# Fitting a nanobody to the helical face of a PqqD family protein

This site asks a binder to cover a small hydrophobic patch without stranding the polar groups around it. Valines lie among acidic side chains, lysine and histidine on a mostly helical surface, and any charged group that loses its water needs a partner in return. The target is the PqqD family protein of the HPr-rel-A system from Sphingobium subterraneum, and the binder is a nanobody. All structures and binding effects described here are computed, and none has been measured.

Target sequence: MTHYRPAGKDALVVRSLDGFTLLYHRPSGQTHLVASPVPEIIQVLQKVDADISTLYEVLAHDFDLGDRAEAIAELTHHVDALVALGLIRPA

Starting nanobody: QVQLQESGGGLVQAGGSLRLSCAASGSNTSFVLMTWYRQAPGKQREWVATMTSSGNTNYASSVEGRFTLSRDNAKNTVYLQMNSLKPEDTAVYYCNLYRRNEDYWGQGTQVTVSS

Residues are numbered sequentially along each chain, without an antibody numbering scheme. Each mutant is built on and compared with the reference, meaning the best design so far.

## The CDR3 loop

R100K likely leaves predicted binding neither tighter nor looser than that of the starting design, which remains the reference. The binder's Arg100 rests against the target's Asp62, whereas lysine only grazes it. The positive charge is conserved, which may be why the lighter contact costs nothing evident.

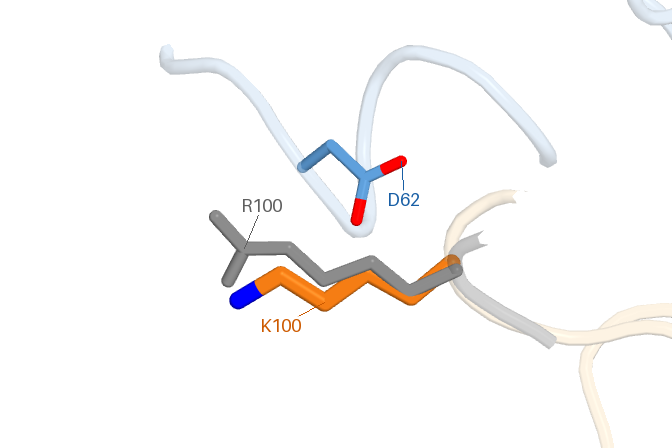
R100K beside the target's Asp62, with the old side chain in gray, the new one in orange and the target in blue. Throughout, dashed lines are the polar contacts of just the one model drawn; a bond that most other predictions lack is treated as absent in the text.

In this binder, N101H does not appreciably alter computed binding and is not kept. Asn101 in CDR3 hydrogen bonds to the target's Gln43, which histidine hardly reaches. That bond seems to be worth little, as is common where water can take over.

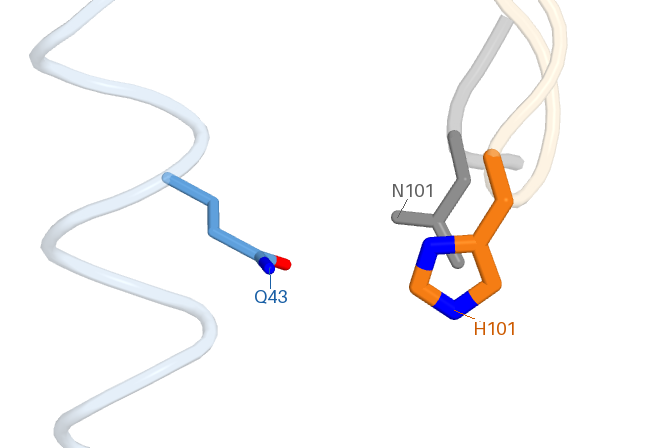
N101H with the target's Gln43.

The E102W mutant looks like a large step backward in the prediction. The binder's Glu102 has no lasting contact with the target, yet with tryptophan there the nanobody cannot be placed reliably. The contacts do not explain this, though a bulky ring replacing a charge might disturb the loop.

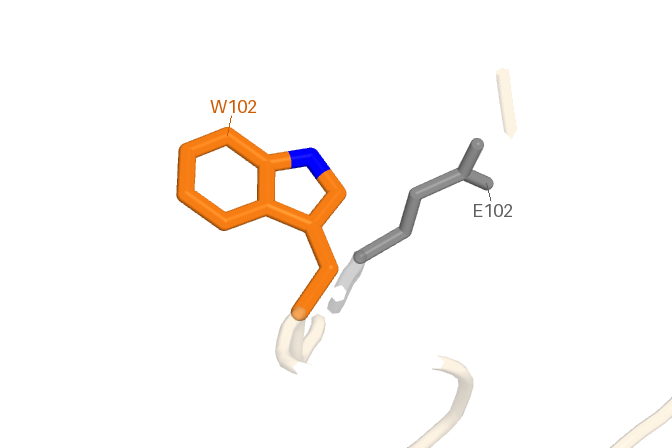
E102W, with no target residue near enough to draw.

## Contacts across the three loops

Together, V32Y and D103W are predicted to make a much looser binder than the reference. Val32 in CDR1 lies against the target's Val58 and His61, and Asp103 in CDR3 brushes the target's Lys47. With both aromatics present, no dependable binding arrangement emerges. Crowding is plausible, but either mutation could be responsible.

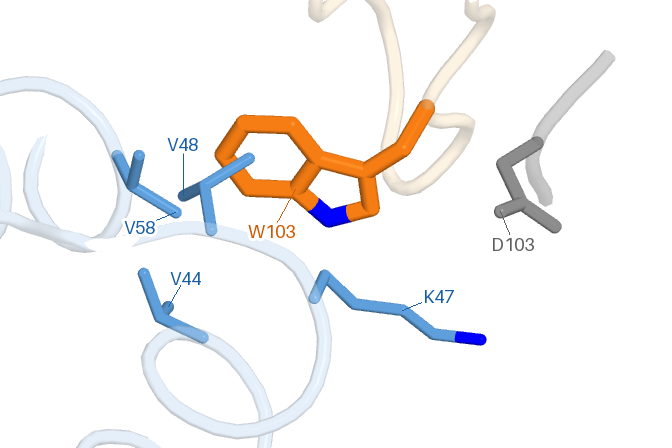
D103W with the target's Val44, Lys47, Val48 and Val58.

In CDR2, combining S54T with N58Y sharply reduces modelled binding. The binder's Ser54 hydrogen bonds to the target's Glu57, while the binder's Asn58 bonds to the target's His3 and Thr54. The mutant's position on the target is uncertain. Threonine keeps a hydroxyl whereas tyrosine replaces a compact amide with a large ring, so N58Y is the likelier cause, although the two are not tested apart.

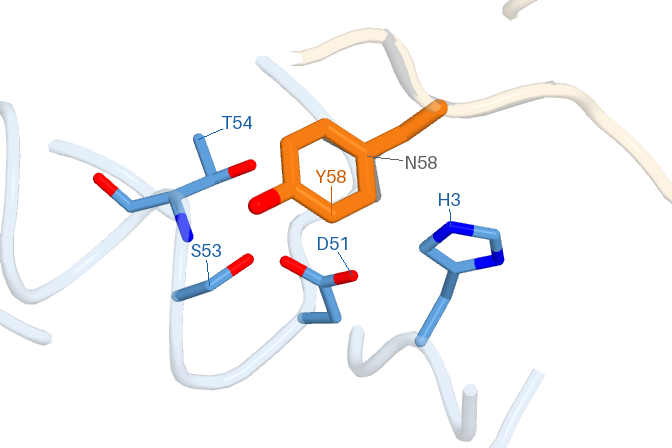
N58Y overlaid on the earlier design's pose, with the target's His3, Asp51, Ser53 and Thr54.

## Around the target's His61 and Asp62

The mutant carrying R100K and N101R looks like an improvement in predicted binding, and it becomes the reference. The binder's Lys100 again only skims the target's Asp62. Arg101, however, trades the asparagine's hydrogen bond to the target's Gln43 for a salt bridge with Asp62 and contact with the neighbouring Phe63. Since R100K alone is neutral, the gain probably comes from Arg101, whose reach and charge suit this acidic stretch.

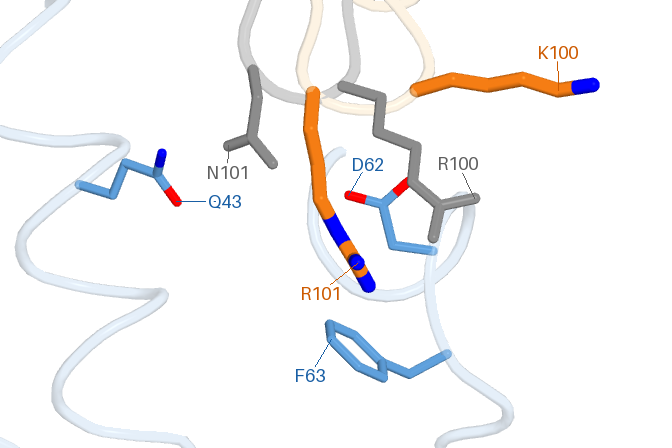
N101R and R100K with the target's Gln43, Asp62 and Phe63.

K100Y is expected to make the nanobody a looser binder than the new reference. Lysine at this CDR3 position has only a glancing contact with the target's Asp62, and tyrosine merely brushes that residue and His61. With arginine and lysine performing alike, the position appears to benefit from positive charge near the aspartate, even without close contact.

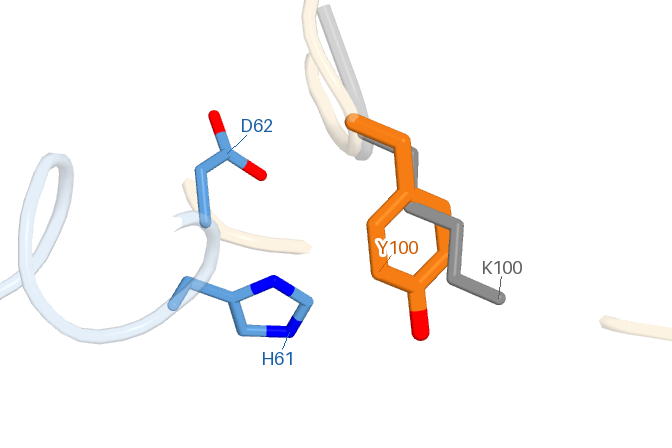
K100Y with the target's His61 and Asp62.

In this binder, S53Q with R101S reduces predicted binding. Ser53 in CDR2 hydrogen bonds to the target's His61, while the longer glutamine makes only faint contact with the target's Glu57 and His61. In CDR3, Ser101 gives up the salt bridge to the target's Asp62 and the contact with Phe63, and scarcely reaches Gln43. Both mutations remove interactions, so their shares of the loss are unknown.

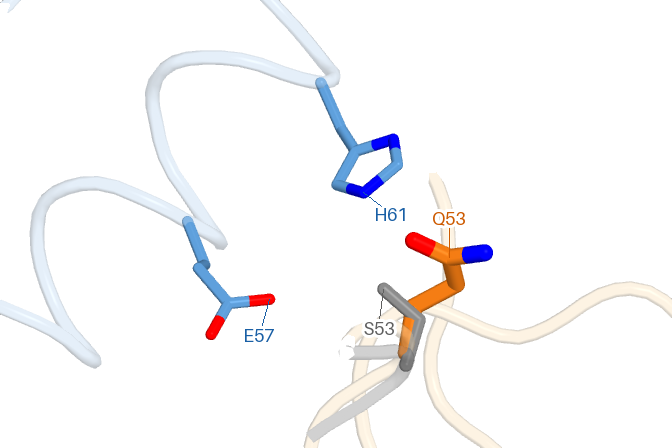
S53Q with the target's Glu57 and His61.

The R101L mutant looks like a step backward in the model. Leucine leans on the target's Gln43 in place of Asp62 and Phe63, and the nanobody shifts. In its framework, Tyr37 loses a hydrogen bond to the backbone of the target's Lys47, Gln44 loses one to the target's Lys9, and Trp47 moves from the target's Val48 to His3. The binder's Leu33 and Tyr98 gain contacts with the target's Thr54 and Val48, respectively, but the new packing apparently cannot replace the salt bridge and hydrogen bonds.

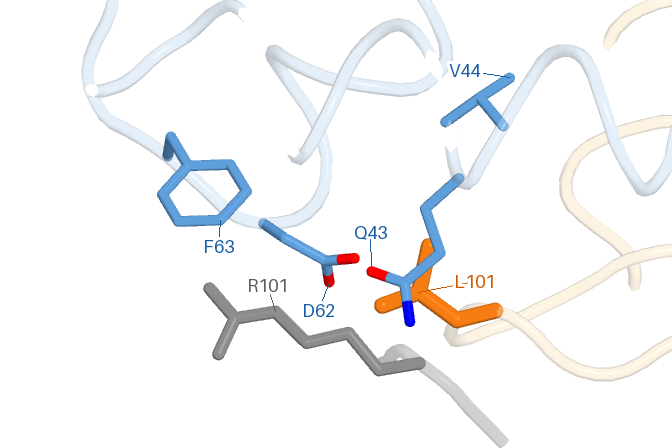
R101L with the target's Gln43, Val44, Asp62 and Phe63.

## The valine patch and its polar border

T52I and S53G together likely make a far looser binder, according to the prediction. In the reference, Thr52 of CDR2 sits against the target's Thr54 and Glu57 and hydrogen bonds to the latter, while the binder's Ser53 bonds to the target's His61. The mutant lacks both hydroxyls and has no well-defined placement. Lost hydrogen bonds may account for this, and glycine could also make the loop floppier.

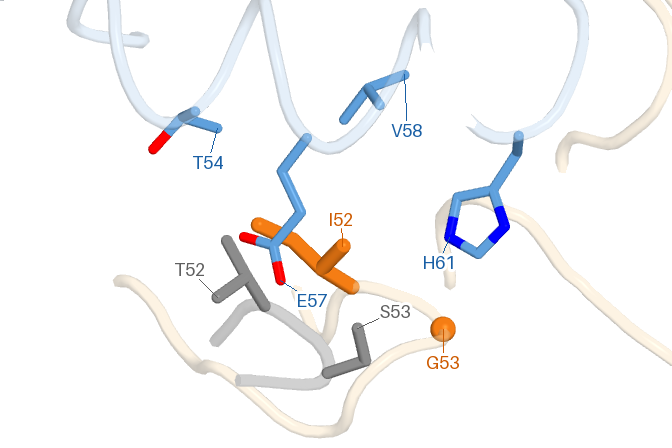
T52I and S53G with the target's Thr54, Glu57, Val58 and His61.

In CDR1, V32E reduces computed binding. Glutamate keeps the valine's contact with the target's His61 but loses Val58, and it brings a negative charge close to the target's Asp62. Elsewhere, the binder's Tyr98 gains a hydrogen bond to the target's Gln43, and the binder's Arg101 gains a salt bridge to the target's Glu40. Repulsion and lost hydrophobic contact seem to outweigh both.

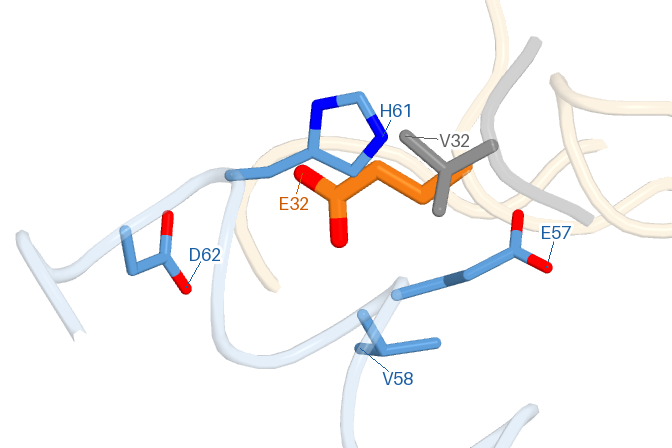
V32E with the target's Glu57, Val58, His61 and Asp62.

The mutant pairing L33V with T52N looks like a major setback for predicted binding. Leu33 in CDR1 covers the target's Val58, and the binder's Thr52 engages the target's Thr54 and Glu57. The mutant complex is too uncertain for its contacts to be read. Valine may be too short, or asparagine may present its hydrogen bond donor at an unsuitable angle, and this pair cannot distinguish the two.

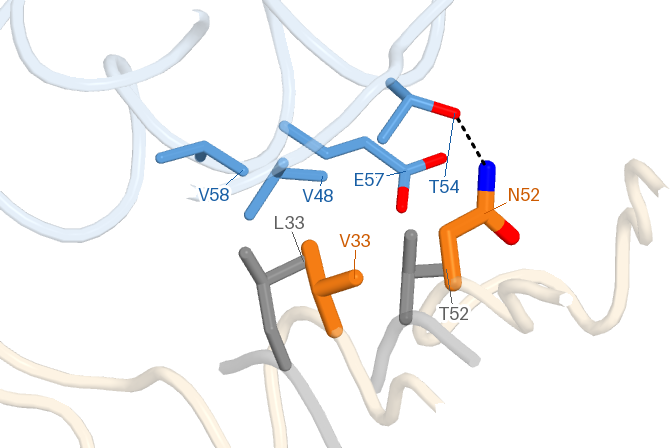
T52N and L33V with the target's Val48, Thr54, Glu57 and Val58.

V32A is predicted to make a tighter binder, and it joins R100K and N101R in the reference. Alanine still contacts the target's Val58 and His61, and new hydrogen bonds appear elsewhere. The binder's Phe31 backbone bonds to the target's His61, the binder's Tyr37 to the target's Lys47, and the binder's Asn58 to the backbone of the target's Asp49. A small neutral side chain may let the surfaces settle together, which also fits the poorer results for mutants carrying glutamate or tyrosine here.

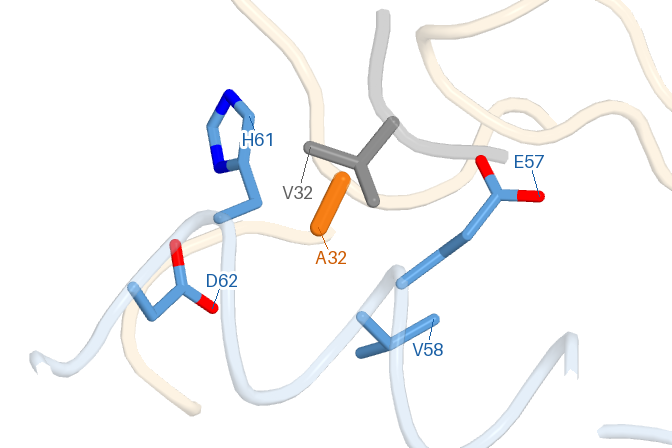
V32A with the target's Glu57, Val58, His61 and Asp62.

In this binder, T35H with D103N greatly reduces expected binding. Thr35 in CDR1 touches the target's Val48, and in the current reference Asp103 of CDR3 forms a salt bridge with the target's Lys47. The mutant finds no convincing fit. Histidine adds bulk beside the valine and asparagine removes the charge facing the lysine, so either or both could be at fault.

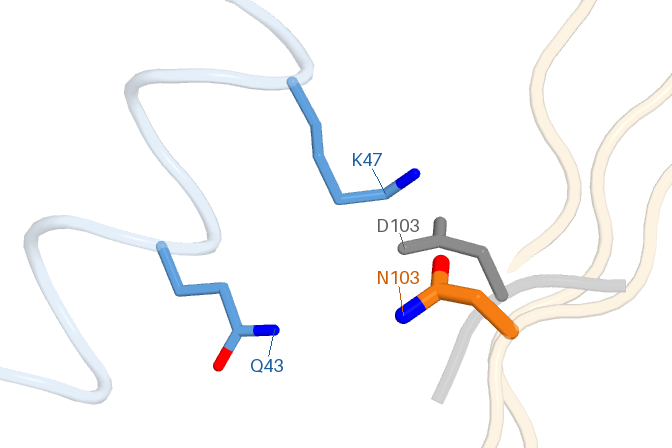
D103N overlaid on the earlier design's pose, with the target's Gln43 and Lys47.

## CDR2 and the target's Glu57

Honestly, the T52V mutant looks like a long step backward in the model. Valine is close to threonine in shape but lacks its hydroxyl, and it rests on the target's Thr54 with no bond to Glu57. The binder's Ala32 also comes away from the target's Val58 and His61, and the binder's Tyr37 loses its bond to the backbone of the target's Lys47. New contacts from the binder's Leu33, Ser53 and Asn58 do not compensate. This single mutation suggests that a precisely placed hydroxyl helps align the interface, consistent with the losses in the pairs containing isoleucine or asparagine here.

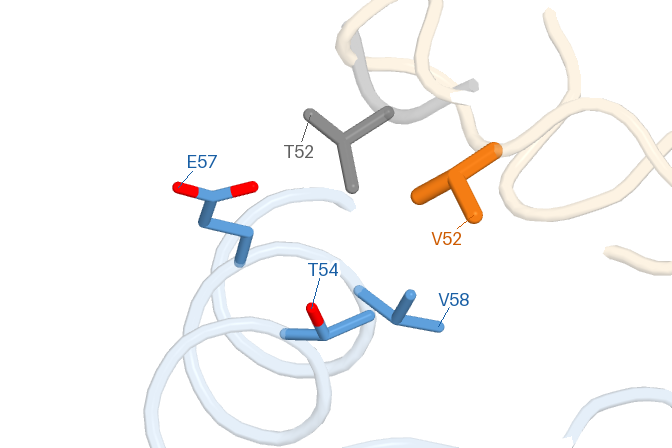
T52V with the target's Thr54, Glu57 and Val58.

S54K likely makes the nanobody a tighter binder in the computed complex, and it is carried into the reference. The binder's Ser54 hydrogen bonds to the target's Glu57, whereas lysine lies against that glutamate. No salt bridge is seen, so the contacts explain the gain only partly. Packing by the long side chain and general attraction to an acidic surface may both contribute.

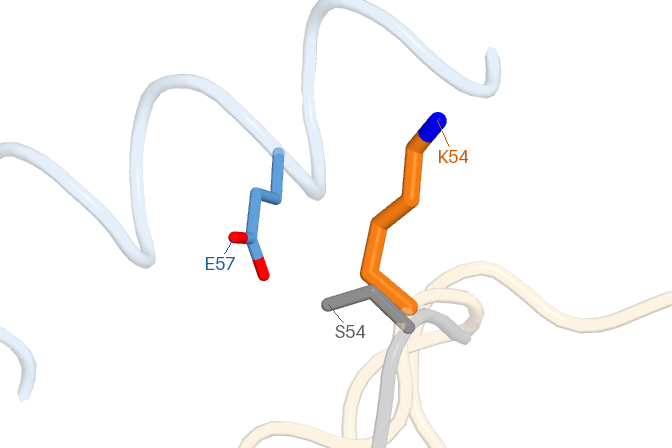
S54K with the target's Glu57.

## Between the target's helices

In CDR3, Y98G strongly reduces predicted binding. The binder's Tyr98 hydrogen bonds to the target's Gln43 and lies across the target's Gln43, Lys47 and Val58. Glycine removes the whole side chain, and the nanobody no longer has a reliable placement. An empty space in the interface and a more flexible loop are both plausible causes.

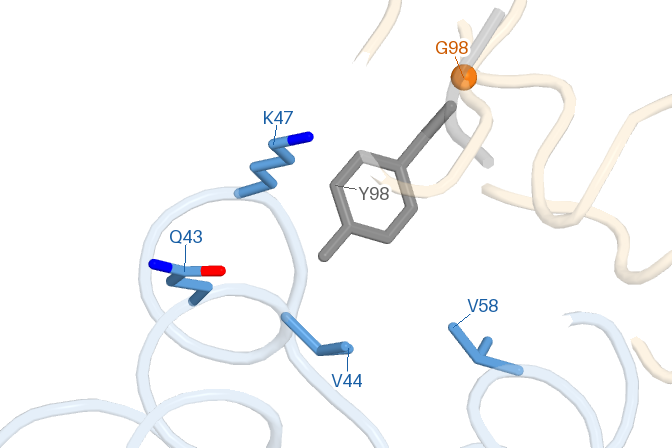
Y98G with the target's Gln43, Val44, Lys47 and Val58.

## The whole interface

The best design overall carries V32A, S54K, R100K and N101R. It is predicted to bind far better than the starting nanobody, and its interface is modelled with confidence.

Final nanobody: QVQLQESGGGLVQAGGSLRLSCAASGSNTSFALMTWYRQAPGKQREWVATMTSKGNTNYASSVEGRFTLSRDNAKNTVYLQMNSLKPEDTAVYYCNLYRKREDYWGQGTQVTVSS

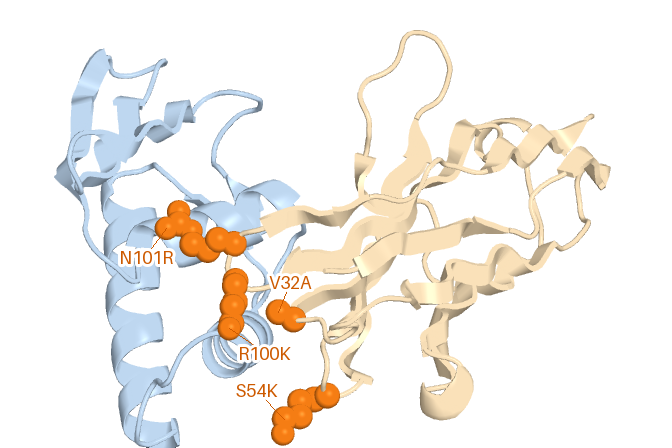
The final complex, with the target in pale blue, the binder in pale orange and the side chains that differ from the start as orange spheres.

The predictions favor a binder that covers the target's valines closely. In the final design, the binder's Ala32, Leu33 and Tyr98 meet the target's Val58, while the binder's Trp47 and Thr50 meet the target's Val48. Binder position 32 does best small and uncharged, whereas position 98 appears to need a substantial side chain such as tyrosine.

Around that patch, the predictions favor well-matched polar partners. The clearest is the binder's Thr52, whose hydroxyl bonds to the target's Glu57. The binder's Tyr37, Asn96 and Asp103 all engage the target's Lys47, although none is tested alone. Near the acidic residues, long positive side chains fare best, with lysine at binder position 54, lysine or arginine at 100, and arginine at 101. In the final model Arg101 pairs with the target's Glu40 and bonds to Gln43, leaving the target's Asp62 to Lys100, so charge and reach may matter more than a particular partner.

The changes to avoid, on these predictions, are an acid at binder position 32, loss of positive charge at 100 or 101, and replacement of Thr52 or removal of the Tyr98 ring. Added aromatic bulk also calls for caution, since every mutant that introduces tyrosine or tryptophan is predicted to bind less well.